Nanobody design against a Saccharospirillum DUF3047 protein

A tryptophan on a helix, next to a phenylalanine, marks the site studied here on a DUF3047 domain-containing protein from Saccharospirillum. The rest of the site is made of strands and loops that mix aromatic, aliphatic and charged side chains. All structures and binding outcomes below were predicted by computer from a modelled interface, and none was measured.

Target sequence: MKLLTRQRVYIENERHCVTTQRMATRTCINTTLLLILAGLGSTNANTLPLDRIDNWRTHRFVGESTFSWRPEEQTLCMESNGTASARIWEADEPWRLTDTLSWQWQPTRVISEVDQRSREGDDFPGRVYVAVQHPIFFWRSRVLAYVHASDMAVNEHWPNPFTDQFHMWVVSTGDDMSWRSIERSIADDWETAFGDRPERFHAIGLMADSDNSGQSTRLCLRDLSVADTQ

Starting nanobody: EVQLVESGGGLVQAGGSLRLSCAASGFTKHYAPMYWYRQAPGKQRVVVASIFFFFGPYYSNSVKGRFTISRDNAKNTVYLQMNSLKPEDTAVYYCARPPGATPDEDLHWGQGTQVTVSS

A model of the two together, with the target as the first chain:
């Protein structure tokens, strides 16, 4: 289902219905949204469309990692073989930084025998990125990266060894192939990592990479969602 | 250690085009942002364009629509295609990357390449 919301509006005195060619639902966009939301029953969560991973914007760094949706398991499996690539979902309407990010993942082949804090060991079977674009200085974007590490403790975090615009955060660890449930307060983690609290975040990315070590990785992920839990 | 080498500057007539290149070596990483800055005579360095995979490229208002930044990760090279050049574009152009700090504080800079646009 496609939601055709109006992105460009001119508002004279009030913030309500505005007629443009892009606003075909000029009559009570709020009423339409209310009816849709009332029918769903889960009004405080937005599940990202992992089943449409091919519609996410692809960025290839070294070769291409594999992102495969498995309908019967409702899971997305990411694999790298000396490769590095990402899938990026830019929000039509940015999420609040105070929203909760949650997902589950299952590491099945992890990185071994490298220092994952180092430039040479900066490889992870799974990264979930949260990105903020600066509202005025658009070239100053920052990214919080939630990762599965091999031998580090949960909640270890450090500036990325290539750029301070990335901050790394371990949310799961080890080579046990069990499913892990992850739930993060983005605002609290962001303030710890960067020292401020922007109002919104604008994109979520998924990445699998092993281009530094040349190893092979596999990690499966499901139920990626953003929810207002305040 | 990161080293950046700019090339492609020169003298060009207004309305002309140039393509700048920035070759990076050392400990570089494909997902780190890369920047083009310029410094006109008697002025401070200002950002012209940046490339970062998470969002589309950034351009300052003075060059938007005329300049295009691009990146070849296999060659560790960033390009700035400059079209419809104006005398106001005359400057030393620098590429830069942040090696773990804010763009203005800990940037690694190349030596720069002169662009001169004659009327």
């Amino acid at each position: 289902m496609k939601l055709l919301t109006r992105q460009r509006v001119y508002i004279e005195n009030e913030r309500h219905c505005v007629t443009t060619q892009r606003m075909a639902t000029r009559t009570c966009i709020n009423t339409t949204l209310l009816l849709i939301l009332a029918g769903l029953g889960s009004t405080n969560a937005n599940t990202l469309p992992l089943d449409r991973i091919d519609n996410w914007r692809t960025h290839r760094f070294v070769g291409e990692s594999t992102f495969s949706w498995r309908p019967e398991e409702q899971t997305l499996c990411m694999e790298s073989n000396g490769t590095a690539s990402a899938r990026i979902w830019e929000a039509d309407e940015p999420w609040r930084l105070t929203d909760t990010l949650s997902w589950q993942w299952q590491p099945t082949r992890v990185i071994s025998e490298v220092d994952q804090r180092s430039r040479e060991g900066d490889d992870f079977p799974g990264r979930v990125y949260v990105a903020v674009q600066h509202p005025i200085f658009f070239w100053r974007s920052r990214v919080l990266a939630y990762v599965h590490a091999s031998d580090m403790a949960v909640n270890e975090h450090w500036p990325n060894p290539f750029t301070d615009q990335f901050h790394m955060w371990v949310v799961s660890t080890g080579d046990d192939m069990s499913w892990r449930s992850i739930e993060r307060s983005i605002a609290d983690d962001w303030e710890t990592a960067f020292g401020d609290r922007p109002e919104r975040f604008h994109a979520i990315g998924l990445m699998a990479d092993s281009d530094n070590s040349g190893q092979s990785t596999r990690l499966c992920l499901r139920d990626l969602s953003v929810a207002d839990t305040q | 250690e990161v080293q950046l080498v700019e090339s492609g500057g020169g003298l060009v007539q207004a309305g002309g085009s140039l393509r700048l290149s920035c070759a990076a070596s050392g400990f570089t990483k494909h997902y780190a942002p890369m920047y083009w800055y310029r410094q006109a005579p008697g002025k401070q360095r200002v950002v012209v364009a940046s490339i970062f995979f998470f969002f589309g490229p950034y351009y300052s208002n003075s060059v938007k629509g005329r300049f295009t930044i691009s990146r070849d990760n296999a060659k560790n090279t960033v390009y700035l295609q400059m079209n419809s050049l104006k005398p106001e574009d005359t400057a030393v152009y620098y590429c830069a990357r942040p090696p773990g700090a804010t763009p203005d504080e800990d940037l690694h800079w190349g030596q720069g390449t002169q662009v001169t646009v004659s009327s």

Residues are numbered sequentially along each chain, not by an antibody scheme. Each trial was made on, and compared with, the best design so far, called the template.

Trial 1 made H30Q in CDR1, which was predicted to be tolerated. The histidine had rested against target Phe61, whereas glutamine only grazed it, and binder Tyr31 lost a hydrogen bond to target Asp122. Neither contact appeared decisive here, and the template kept His30.

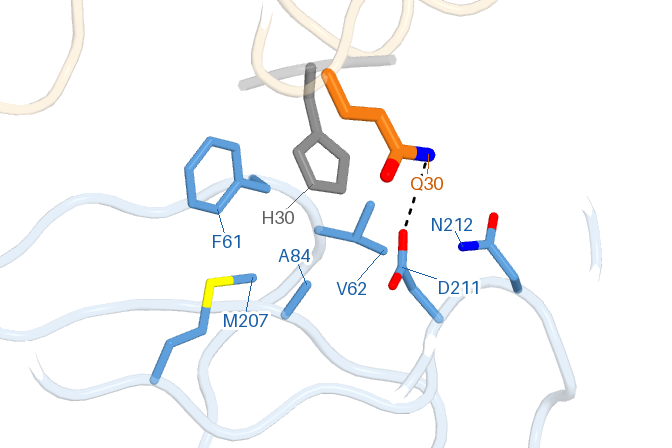
H30Q near target Phe61, Met207 and Asp211, with the old side chain gray, the new one orange and target residues blue. Each close-up shows one of several predicted models, with close polar atoms joined by dashes; the discussion ignores those that don't recur across predictions.

Trial 2, Y35L in CDR1, gave a predicted gain. Leucine lay against target Trp139 as tyrosine had, but binder Pro33 and Pro98 now reached that tryptophan too, and binder Thr102 gained a backbone hydrogen bond to target Asp164. The smaller hydrophobic side chain may have let its neighbours settle around the indole ring. Y35L entered the template.

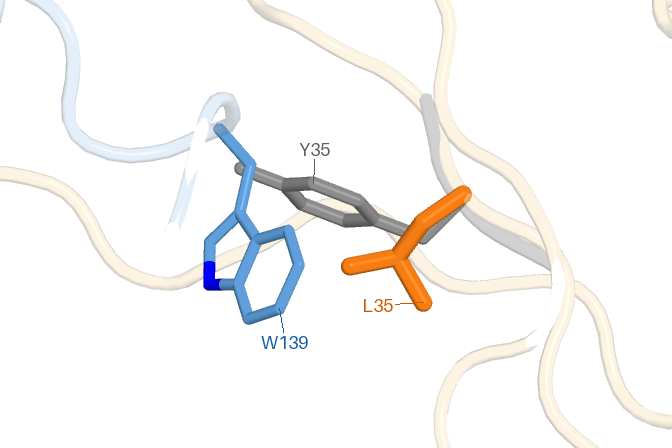
Y35L beside target Trp139, with the old binder laid onto the new pose.

In trial 3, F55Q in CDR2 was predicted to be severely damaging. Phenylalanine had covered target Ala131, Val132, Gln133, Ser141, His202 and Ala203. Glutamine hydrogen-bonded to Gln133 and Ser141 but left the rest of that patch, suggesting that polar bonds could not make up for a buried ring. The replacement was dropped.

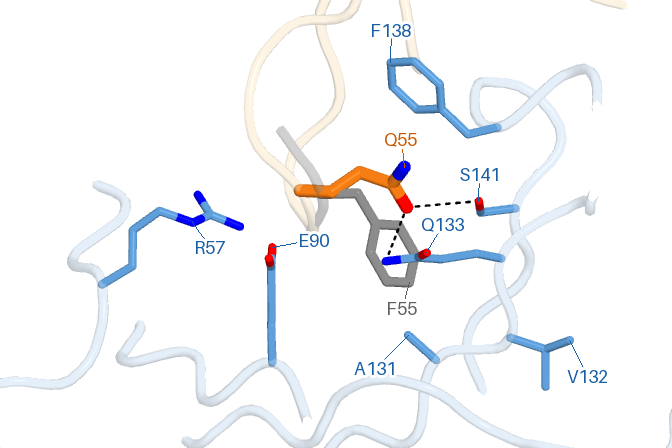
F55Q among target Ala131, Val132, Gln133 and Ser141.

Trial 4 paired F54L in CDR2 with A101L in CDR3, and predicted binding was about the same. Leu54 kept the backbone hydrogen bond to target Arg57 and most of the ring's hydrophobic partners, though not target Ala203 or Gly205. Leu101 reached beyond target Asp164 to Arg142, Gln165 and Phe194. The replacements may each have been neutral or may have cancelled, and neither was kept.

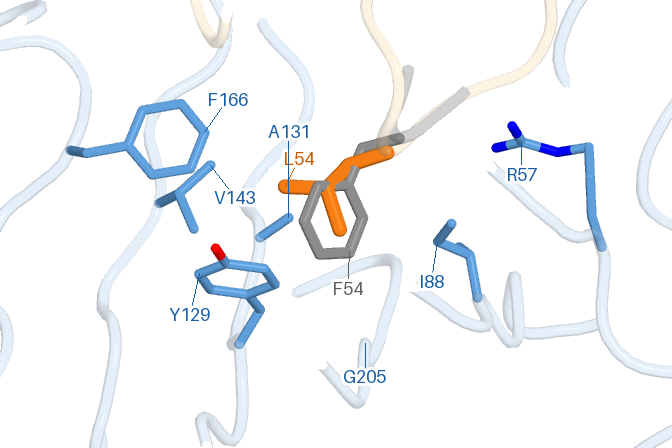
F54L among target Ile88, Tyr129, Val143 and Phe166.

With F52T in CDR2, trial 5, predicted binding was weaker. The ring had sat against target Ser141, Val143 and Phe166, while threonine touched Trp139 instead. Binder Lys29 and Tyr31 also lost hydrogen bonds to target Asp122. Threonine was probably too short to fill the same space, and Phe52 stayed.

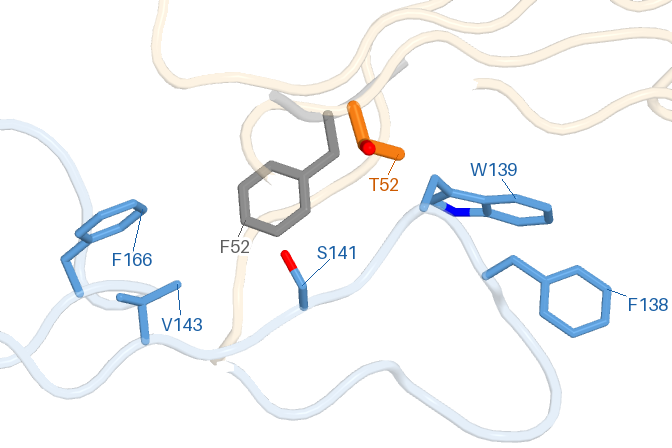
F52T near target Trp139, Ser141, Val143 and Phe166.

Trial 6 combined G100V and P103G in CDR3 and was predicted to be advantageous. Gly100 had only brushed target Asp164, but valine formed a backbone-to-backbone hydrogen bond with it and leaned on target Phe162, while binder Ala101 gave up its own bond to Asp164. Position 103 went from no stable contact to a faint one with that aspartate. Added hydrophobic contact, a more pliable loop or both could have been responsible. Both replacements joined the template.

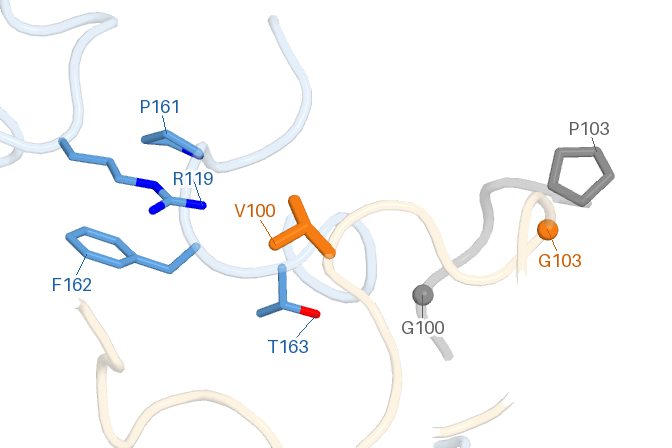
G100V and P103G near target Pro161, Phe162 and Thr163, with the old binder laid onto the new pose.

Trial 7, H30Q in CDR1 with Y58L in CDR2, brought a predicted loss. Position 30 skimmed target Phe61 before and after, and leucine met target Phe138 as tyrosine had. Elsewhere, binder Tyr31 lost a hydrogen bond to target Arg127, and binder Ser50 gained contact with Phe138. These small changes did not clearly explain the loss or assign it to either replacement. Both were discarded.

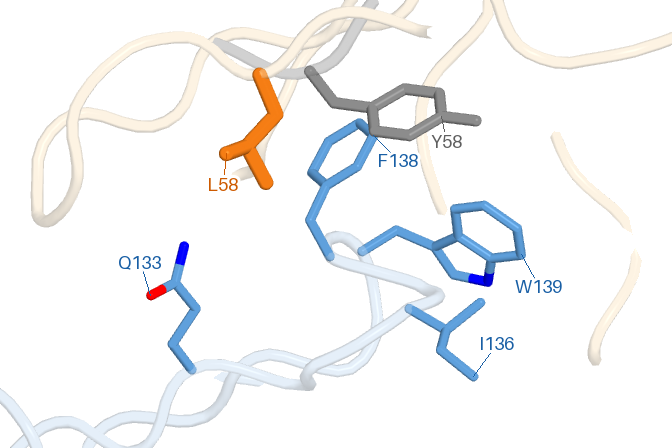
Y58L beside target Ile136, Phe138 and Trp139.

Trial 8 made L35G in CDR1 and F55L in CDR2, and predicted binding was far weaker. Glycine had no side chain to offer target Trp139, and Leu55 retained only target Ala131 and Gln133 from the ring's broad patch. The nanobody shifted, taking its Pro33 from Trp139 to target Phe138. Removing hydrophobic bulk in two places probably unseated it, though the share of each was unknown. The template was unchanged.

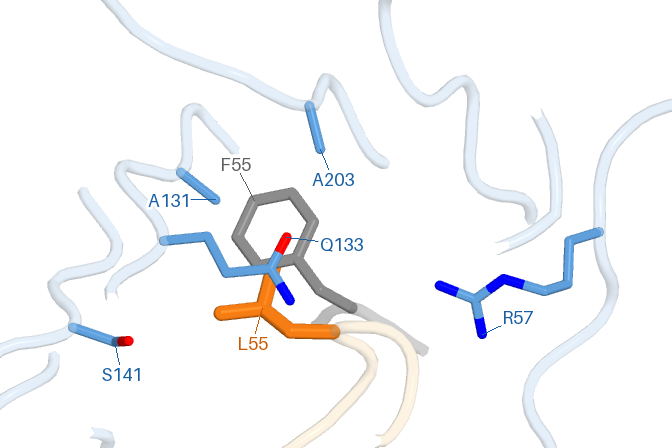
F55L near target Ala131, Gln133 and Ser141, with the old binder laid onto the new pose.

In trial 9, K29S in CDR1 was predicted to be damaging. Lysine had laid its hydrocarbon stem along target Phe162 and formed a salt bridge with target Asp211, whereas serine made no lasting contact. Binder Val100 lost touch with Phe162 as well. Length and positive charge may both have mattered, and Lys29 was retained.

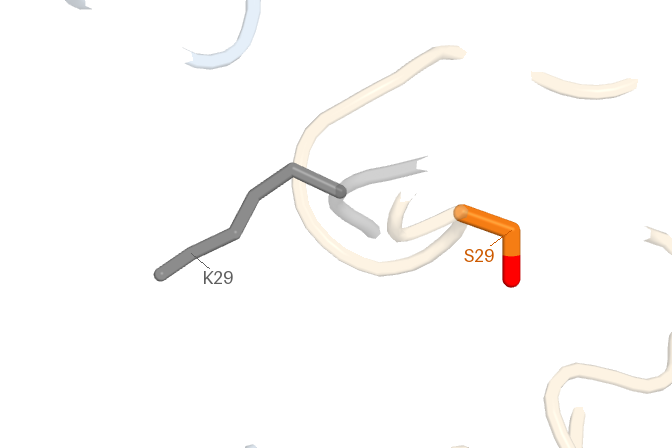
K29S with the old binder laid onto the new pose and no target residue close enough to be drawn.

Trial 10, G56Y in CDR2, made predicted binding stronger. Glycine had scarcely reached target Glu90 and Phe138. Tyrosine lay against target Arg57 and Glu90 and hydrogen-bonded to the arginine. Nearby, binder Phe52 gained contact with target Trp139 and Gln165, and the backbone bond of binder Phe53 moved from Arg57 to target His59. The benefit may have come from replacing a flexible glycine and resettling the loop as much as from tyrosine's own contacts. G56Y was carried forward.

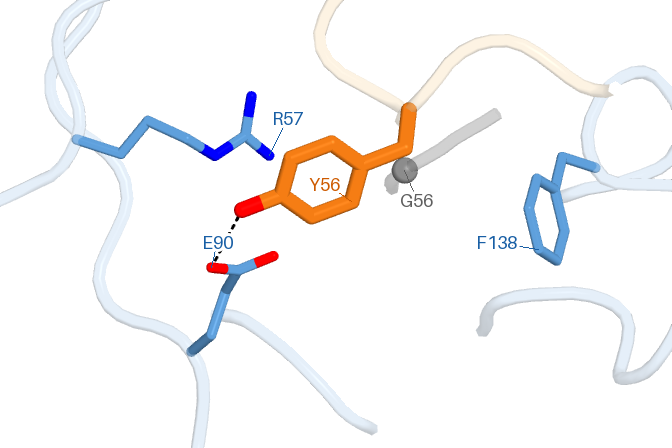
G56Y near target Arg57, Glu90 and Phe138.

Trial 11 introduced T102G and E105L in CDR3, a pair predicted to be tolerated. Glycine preserved the backbone hydrogen bond to target Asp164 while losing threonine's side-chain contacts with Asp164 and Gln165. Position 105 had no stable target contact as either residue. A new salt bridge from binder Asp104 to target Arg140 may have offset the losses. Neither replacement was adopted.

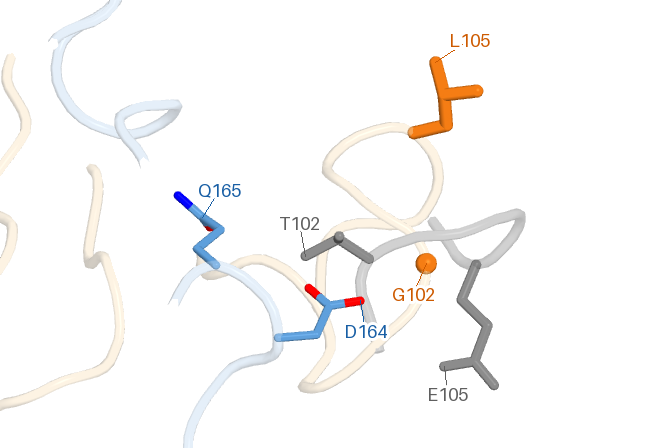
T102G and E105L with target Asp164 and Gln165.

Trial 12 made T102G alone and left predicted binding essentially level. Again the backbone bond to target Asp164 survived, and binder Asp104 paired with target Arg140. The threonine side chain thus seemed dispensable despite its contacts, although it remained in the template.

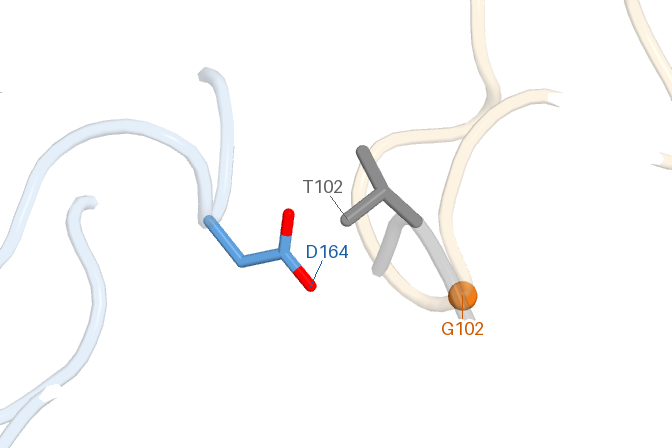
T102G beside target Asp164, with the old binder laid onto the new pose.

Trial 13, F52L in CDR2, produced a large predicted loss. Phenylalanine had spanned target Trp139, Ser141, Gln165 and Phe166, but leucine touched only the helix residues Phe138 and Trp139. Binder Phe54 and Phe55 also lost contact with target His59 and Val143, respectively. Since threonine had fallen short too, this position seemed to need the reach and flat shape of a ring, beyond simple hydrophobicity. Phe52 was kept.

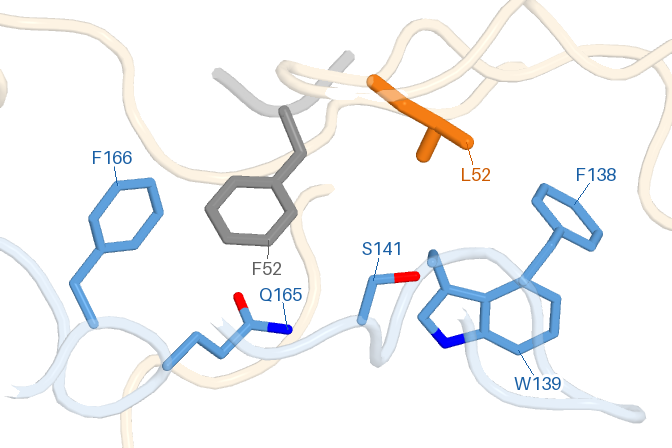
F52L among target Phe138, Trp139, Gln165 and Phe166.

In trial 14, Y56E in CDR2 was predicted to be tolerated. Glutamate gave up the contacts with target Arg57 and Glu90, including the hydrogen bond, and rested on target Phe138. That such different residues fared alike suggested that the earlier gain came from having a side chain here rather than from the ring specifically. The template kept Tyr56.

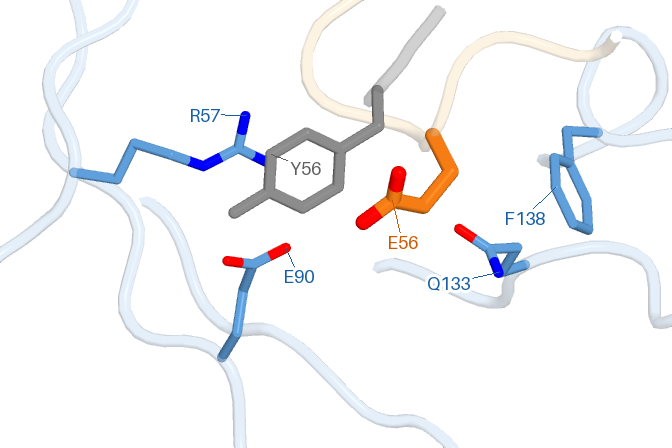
Y56E near target Arg57, Glu90 and Phe138.

Trial 15 repeated F55Q on the updated template, and predicted binding was weaker. Glutamine hydrogen-bonded to target Ser141 and the backbone of His134 but lost the ring's contacts with Ala131 and Val143. The nanobody moved, and its Val47, Ser50 and Phe52 all came away from target Trp139. As in trial 3, new hydrogen bonds apparently could not replace nonpolar contact, so Phe55 stayed.

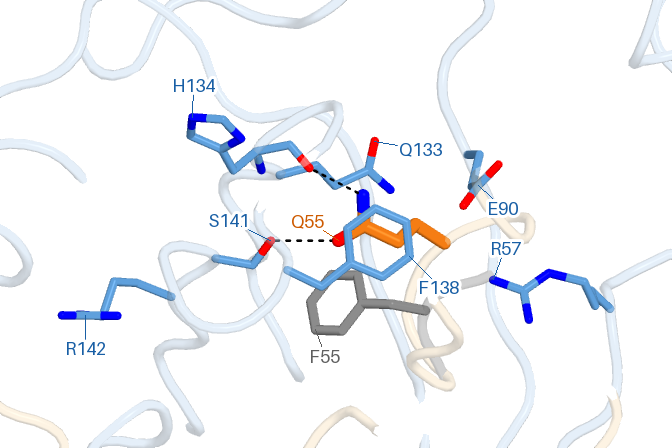
F55Q near target Gln133, His134, Phe138 and Ser141.

Trial 16 combined H30Q in CDR1 with E105L in CDR3 and was predicted to be damaging. Glutamine lay against target Phe61 as histidine had, and position 105 still made no stable contact, so the contacts offered no explanation. Each replacement had been tolerated in another setting, which did not carry over to this combination. Neither was kept.

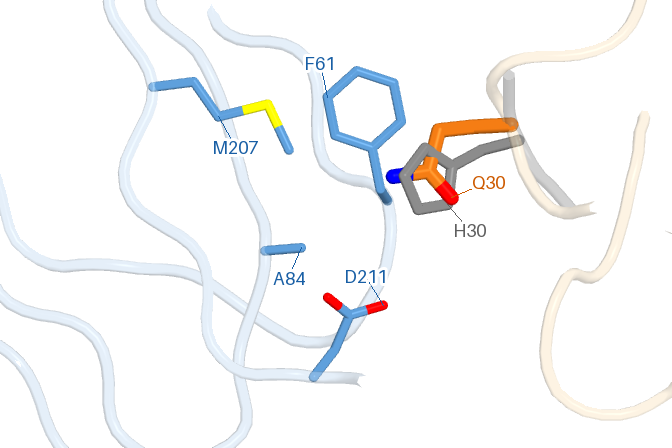
H30Q near target Phe61, Met207 and Asp211.

The best design was the template from trial 10, carrying Y35L, G56Y, G100V and P103G. Its predicted binding was far stronger than that of the starting nanobody, and its interface was modelled with confidence.

Final nanobody: EVQLVESGGGLVQAGGSLRLSCAASGFTKHYAPMLWYRQAPGKQRVVVASIFFFFYPYYSNSVKGRFTISRDNAKNTVYLQMNSLKPEDTAVYYCARPPVATGDEDLHWGQGTQVTVSS

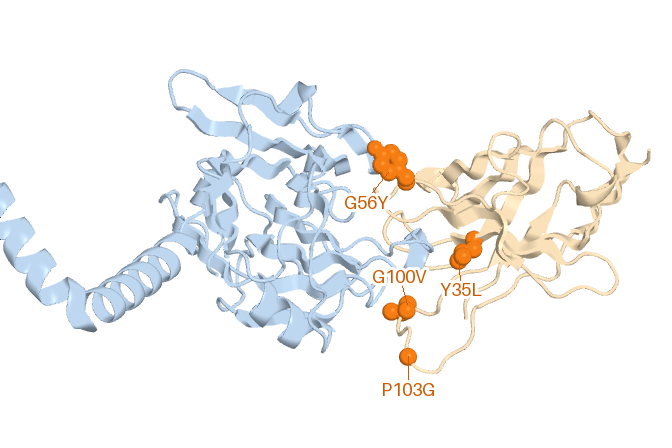
The whole final complex, with the target pale blue, the binder pale orange and the side chains that differ from the start as orange spheres.

Overall, the predictions favored a binder that laid aromatic CDR2 side chains across the target's strands. Binder Phe52, reaching target Phe166, and Phe55, covering target Ala131 and Val143, were the clearest requirements, while position 54 accepted leucine in the company of A101L. Around this core they favored leucine over tyrosine at binder position 35, against target Trp139, and a long, positively charged lysine at 29, near target Phe162 and Asp211. Tyrosine or glutamate suited binder position 56 better than glycine. In CDR3 they favored Val100 together with Gly103, with backbone hydrogen bonds to target Asp164 and little need for a side chain at 102.

The changes to avoid were smaller or polar residues at binder positions 52 and 55, serine at 29, and trimming 35 and 55 together. H30Q combined with either Y58L or E105L was also predicted to weaken binding, so a replacement tolerated once was not necessarily safe in a new setting.